# Fitting an antibody to the helices and strand edge of a UPF0235 protein

This site asks a binder to cover nonpolar side chains while accommodating the lysines, acidic residues and exposed backbone among them, on a surface built from helices, strands and both chain ends. The target is UPF0235 protein G4V39_08120 from Thermodesulfobacteriaceae, and the binder is an antibody Fv.

Target sequence: MDPIVSHPQGVILKIHVQPRAKKTEIVGRHGQAVKIRLAAPPVDGRANEALVAYLAKILSRPRTDFSIISGAKGREKKILIRGATIEEVTKAFGV

Starting Fv: VH: EVQLVESGGGLIQPGGSLRLSCAASGLTVSEFAMHWVRQAPGKGLEWVSVLYHDGTTGYADSVKGRFTISRNNSKNTLYLQMNSLRAEDTAIYYCARVIARALSSWGQGTLVTVSS VL: DIQMTQSPSSVSASVGDRVTITCRASQGGGQLVAWYQQKPGKAPQLLIYATDKLHSGVPPRFSGSGSGTDFTLTITSLQPEDFASYYCQQFYVKSGVTFGGGTKVEIK

All structures and binding outcomes here come from prediction, and none from measurement. Heavy- and light-chain residues carry the prefixes H: and L:, target residues carry none, and numbering is sequential along each chain. Each variant is compared with the parent sequence, the best design up to that point.

## H:R101Y + L:L54T

H:Arg101, in CDR-H3, lies against Ala92 and hydrogen bonds to the backbones of Ile58 and Ala92. L:Leu54, in CDR-L2, bonds through its backbone to Lys23. With tyrosine and threonine in their places, predicted affinity is much lower, and no reliable complex emerges. Tyrosine may be unable to mimic arginine's bond to the Ile58 backbone, but either mutation could be responsible.

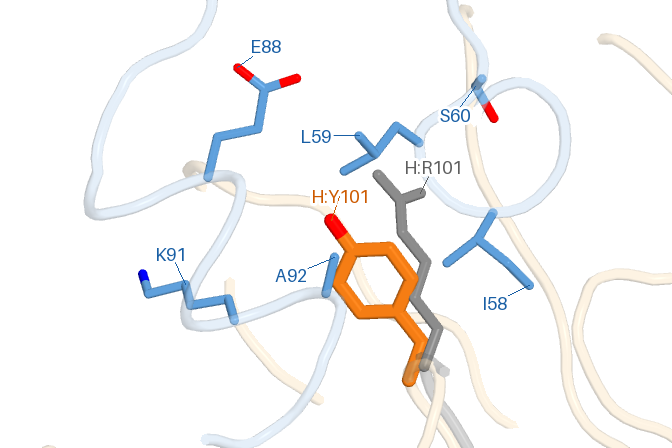
H:R101Y near Ile58, Ser60 and Ala92, with the old side chain gray, the new one orange and target residues blue. Only one of the repeated predictions is pictured each time, with dashes for its possible hydrogen bonds; the text counts only contacts that most of the models share.

## L:L32I + L:F91W

L:Leu32, in CDR-L1, rests on Lys57 and Ile58, while L:Phe91, in CDR-L3, meets Lys91. Changing them to isoleucine and tryptophan is predicted to weaken binding. The placement becomes too uncertain to read contacts from. Both positions stay hydrophobic, so altered branching or extra bulk may be the trouble.

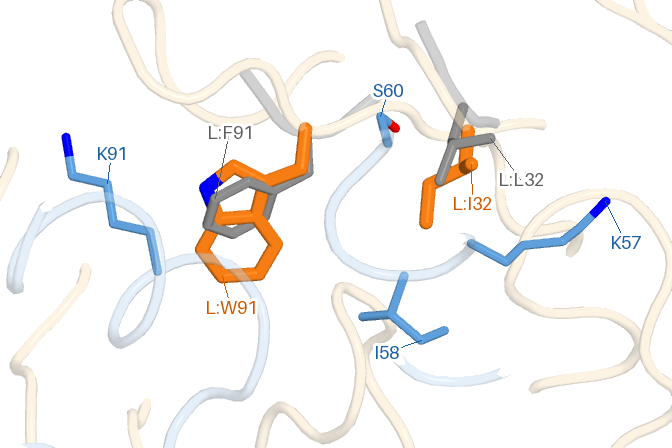
L:L32I + L:F91W with Lys57, Ile58 and Lys91.

## H:A100G

H:Ala100, in CDR-H3, touches Ile58 and forms main-chain hydrogen bonds with Ala92 and Phe93. Glycine here gives much lower predicted affinity, without a dependable binding mode. Removing the methyl group probably both sacrifices packing and loosens the backbone that makes those bonds.

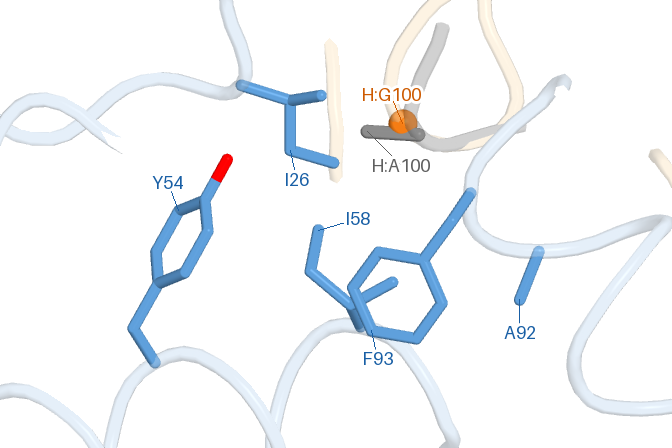
H:A100G among Ile58, Ala92 and Phe93.

## H:I99F

The neighboring H:Ile99 contacts Ile26 on a target strand. Phenylalanine is predicted to weaken binding sharply, and the model cannot settle on a pose. A rigid ring may fit poorly where a compact aliphatic group sat.

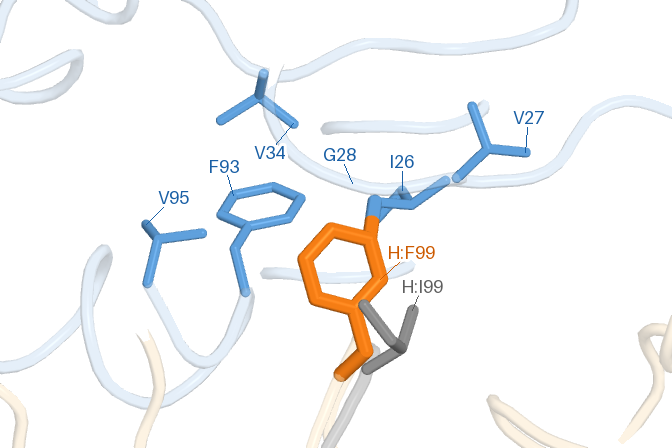
H:I99F near Ile26, Phe93 and Val95.

## H:A100I

This mutation enlarges H:Ala100, which lies against Ile58 and bonds to the Ala92 and Phe93 backbone. Predicted affinity is far lower, again with no trustworthy structure. Taken with glycine, this suggests a space suited to a methyl group, where anything as large as isoleucine pushes the backbones apart.

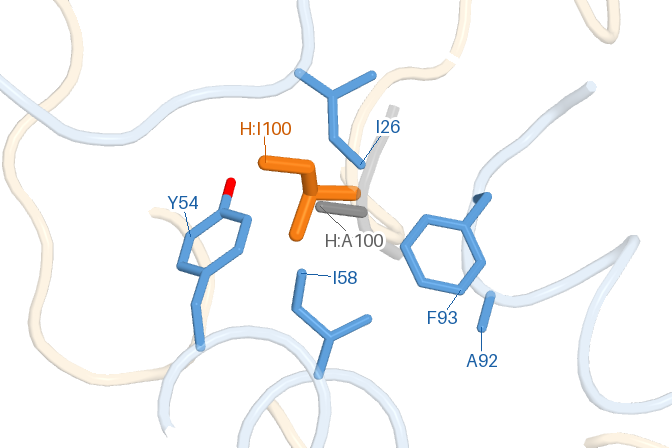
H:A100I with Ile58, Ala92 and Phe93.

## L:K53L

L:Lys53, in CDR-L2, lies against the helix residue Tyr54. With leucine, predicted affinity is much higher, and this variant becomes the parent sequence. L:Leu53 covers both Tyr54 and Lys57, and the framework residue L:Tyr49 now reaches Tyr54 too. Elsewhere, packing of H:Ala33 on Gly94 and of L:Phe91 on Lys91 is lost. Leucine probably helps by offering the ring a nonpolar partner while removing a positive charge close to Lys57.

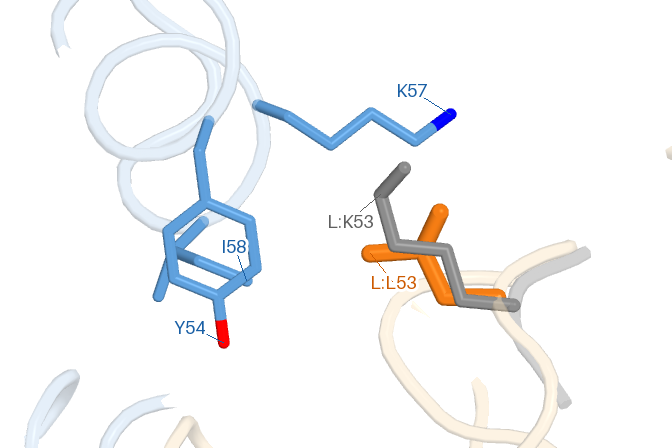
L:K53L beside Tyr54, Lys57 and Ile58.

## L:D52Y

Next door, L:Asp52 forms a salt bridge with Lys57. Tyrosine is predicted to weaken binding greatly, leaving no credible docked arrangement. The likely cost is replacing a short polar partner for the lysine with a bulky ring.

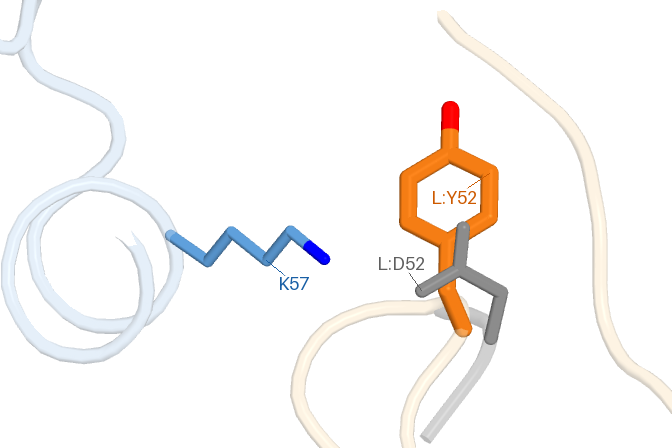
L:D52Y next to Lys57.

## L:D52N

Here the same salt-bridging aspartate becomes its neutral amide. Predicted affinity is essentially unchanged, and the parent sequence stays. L:Asn52 hydrogen bonds to Lys57, so a compact acceptor appears sufficient. The tyrosine result therefore probably reflects size and geometry more than lost charge.

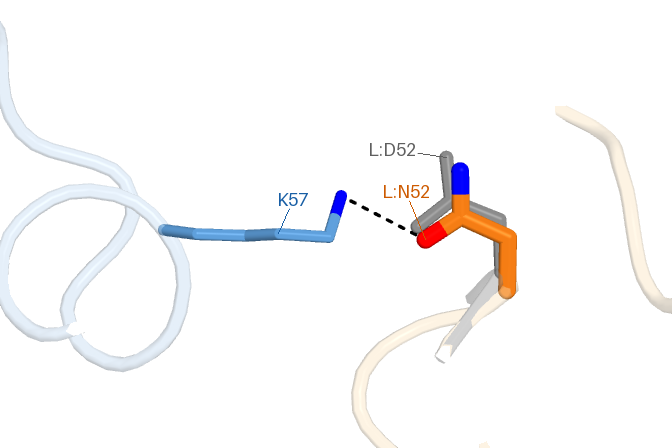
L:D52N with Lys57.

## L:L53F + L:S56T

L:Leu53 covers Tyr54 and Lys57, and L:Ser56 hydrogen bonds to Glu25. Substituting phenylalanine and threonine leaves predicted affinity about level, so neither is kept. L:Phe53 extends the contact to Ile58, and L:Thr56 preserves the bond to Glu25. Each retains the relevant chemistry, a nonpolar surface or a hydroxyl, though offsetting effects cannot be excluded.

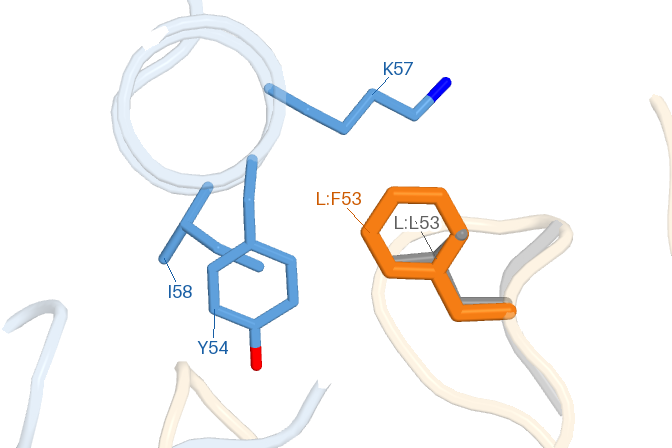
L:L53F against Tyr54, Lys57 and Ile58.

## H:I99F with L:K53L in place

H:Ile99, the partner of Ile26, again becomes phenylalanine, now in the parent sequence carrying L:Leu53. Predicted affinity is lower, although this time the complex is interpretable. The ring still meets Ile26, and H:Ala33 regains its packing on Gly94. However, H:Ala100 loses its backbone bond to Phe93, and H:Phe32 leaves Val95. The larger residue seems to disturb the fit around the target's C-terminus.

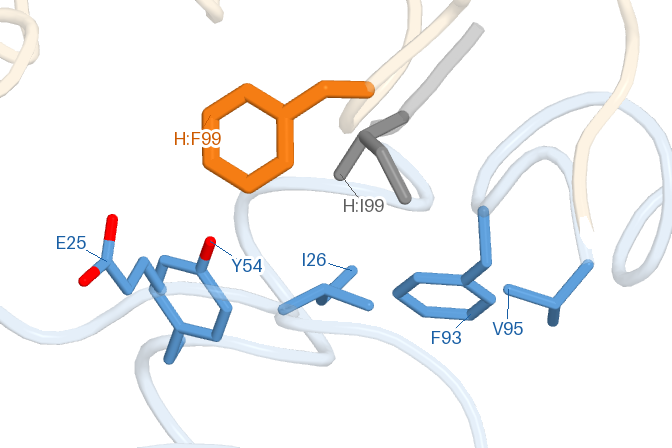
H:I99F near Ile26, Tyr54, Phe93 and Val95.

## L:V93D

L:Val93, in CDR-L3, only grazes Lys91. Aspartate makes little difference to predicted affinity and is not retained. It too hardly reaches the lysine, and no salt bridge forms. An opposite charge nearby seems to offer little without a direct contact.

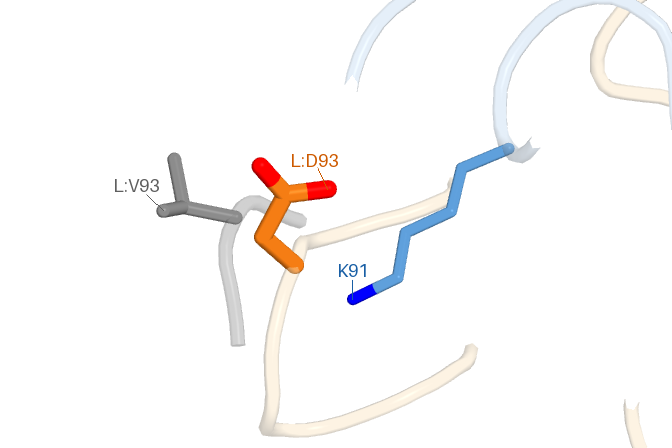
L:V93D near Lys91.

## L:V97I

L:Val97, also in CDR-L3, has no persistent contact with the target. Isoleucine is predicted to strengthen binding and joins the parent sequence. L:Ile97 makes no steady contact either, but H:Ala33 packing on Gly94 and L:Phe91 packing on Lys91 return, and L:Val93 reaches Glu87. The effect is presumably indirect, perhaps through internal packing that positions the loops.

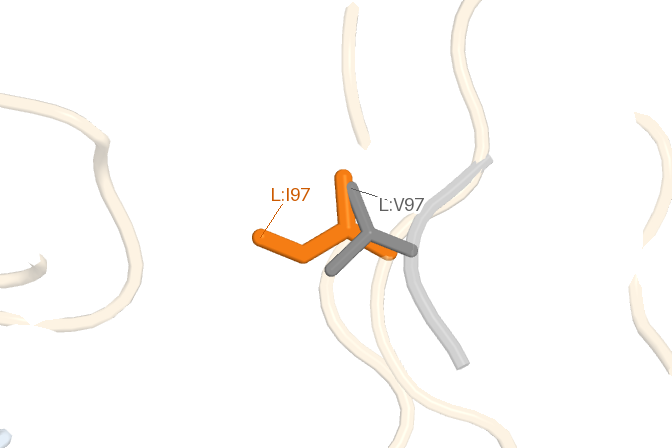
L:V97I, with no target residue close enough to be drawn.

## H:F32Y

H:Phe32, in CDR-H1, sits on Gly28 and Val95. With tyrosine, predicted affinity holds roughly steady, and the parent sequence is unchanged. H:Tyr32 keeps both contacts and adds a hydrogen bond to the Arg29 backbone. That bond may only repay the cost of taking the hydroxyl out of water.

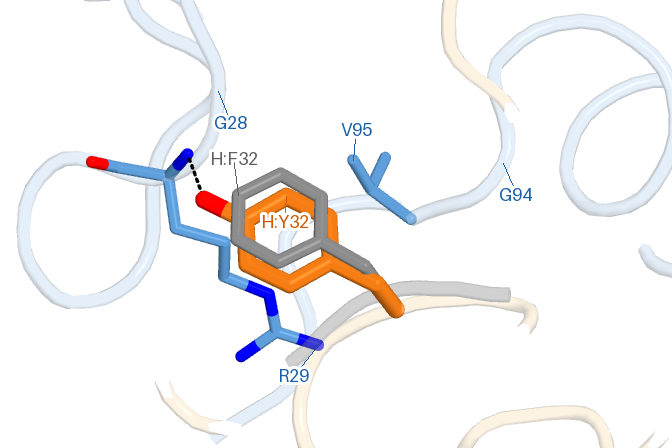
H:F32Y with Gly28, Arg29 and Val95.

## L:A50E

L:Ala50, in CDR-L2, lies against Lys57 in the starting complex. Glutamate gives far lower predicted affinity, and the Fv has no well-defined position. Although an acid might pair with the lysine, there is probably too little room for one, and its charge would sit near nonpolar Ile58 and acidic L:Asp52.

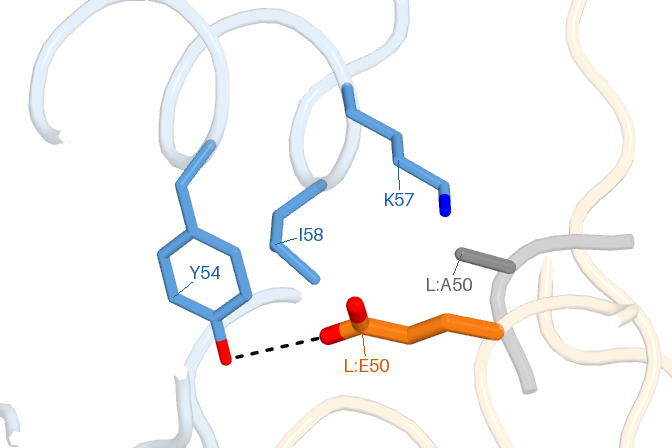
L:A50E beside Tyr54, Lys57 and Ile58.

## H:E31M + H:Y52E

H:Glu31, in CDR-H1, rests against Arg29, and H:Tyr52, in CDR-H2, against Lys91. Methionine and glutamate together are predicted to weaken binding. H:Met31 still contacts Arg29, whereas H:Glu52 scarcely reaches Lys91. Losing the ring's packing is a plausible cause, but so is removing the negative charge near Arg29, and this variant cannot separate them.

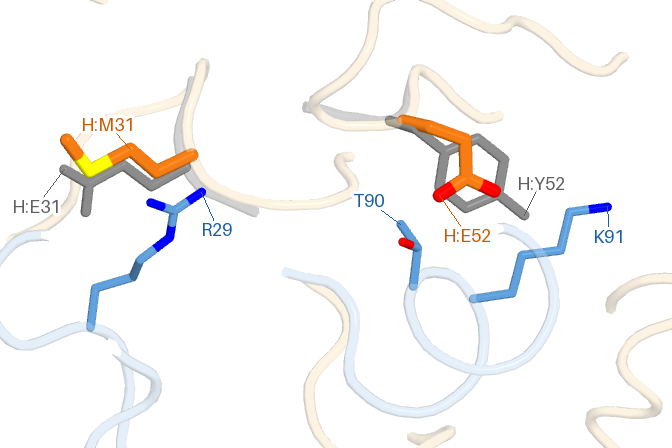
H:E31M + H:Y52E with Arg29 and Lys91.

## H:F32Y + H:D54R

H:Phe32 contacts Gly28 and Val95, while H:Asp54, in CDR-H2, has no lasting target partner. With tyrosine and arginine, predicted affinity is higher, and both mutations are carried forward. H:Tyr32 keeps the old contacts, bonds to the Arg29 backbone and also packs against that residue. H:Arg54 forms a salt bridge with Asp2, lies along Asp2 and Ile86, and hydrogen bonds to the Ile4 backbone. L:Val93 loses Glu87.

Since H:F32Y alone is neutral in the same parent sequence, the gain probably comes from the arginine, possibly in cooperation with the tyrosine. Its length and positive charge suit an acidic spot that aspartate does not engage.

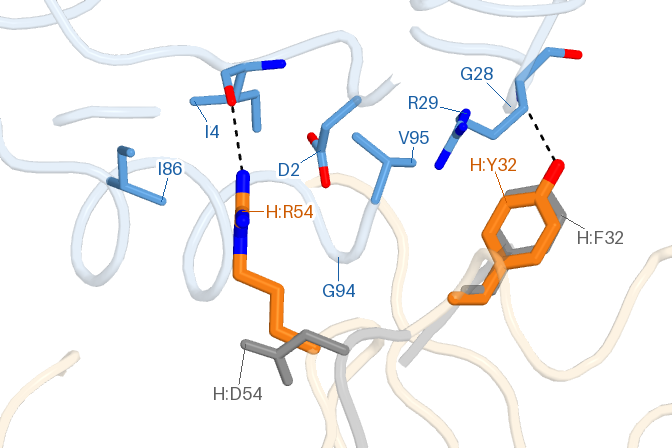
H:F32Y + H:D54R with Asp2, Ile4, Arg29, Ile86 and Val95.

## The resulting design

The best design overall combines L:K53L, L:V97I, H:F32Y and H:D54R. Its predicted affinity is much higher than that of the starting Fv, and its interface is modelled with confidence.

Final Fv: VH: EVQLVESGGGLIQPGGSLRLSCAASGLTVSEYAMHWVRQAPGKGLEWVSVLYHRGTTGYADSVKGRFTISRNNSKNTLYLQMNSLRAEDTAIYYCARVIARALSSWGQGTLVTVSS VL: DIQMTQSPSSVSASVGDRVTITCRASQGGGQLVAWYQQKPGKAPQLLIYATDLLHSGVPPRFSGSGSGTDFTLTITSLQPEDFASYYCQQFYVKSGITFGGGTKVEIK

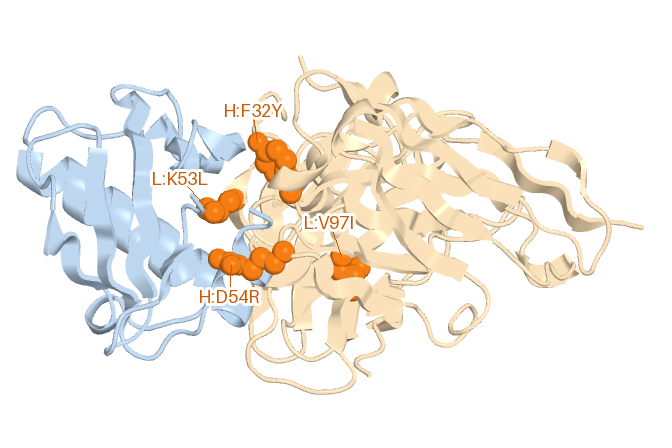
The final complex, with the target pale blue, the binder pale orange and side chains that differ from the start as orange spheres.

## What this target wants from a binder

The predictions favor a closely fitted CDR-H3: isoleucine at H:99 against Ile26, and alanine at H:100 against Ile58, with the loop's backbone bonded to Ala92 and Phe93. Arginine at H:101 bonds to the Ile58 backbone and Ser60 and looks worth keeping, though it is changed only in a pair.

Along the helix bearing Tyr54 and Lys57, they favor a hydrophobic residue at L:53, a short polar acceptor at L:52 and alanine at L:50. Toward the target's termini, they favor arginine at H:54 facing Asp2 and accept either phenylalanine or tyrosine at H:32. Around Lys91, the existing rings at H:52 and L:91 are the safer choices, again on evidence from paired mutations, and isoleucine at L:97 appears to help indirectly.

The predictions argue against rings at H:99 and L:52, against shrinking or enlarging H:Ala100, and against adding an acid merely because a target lysine is near.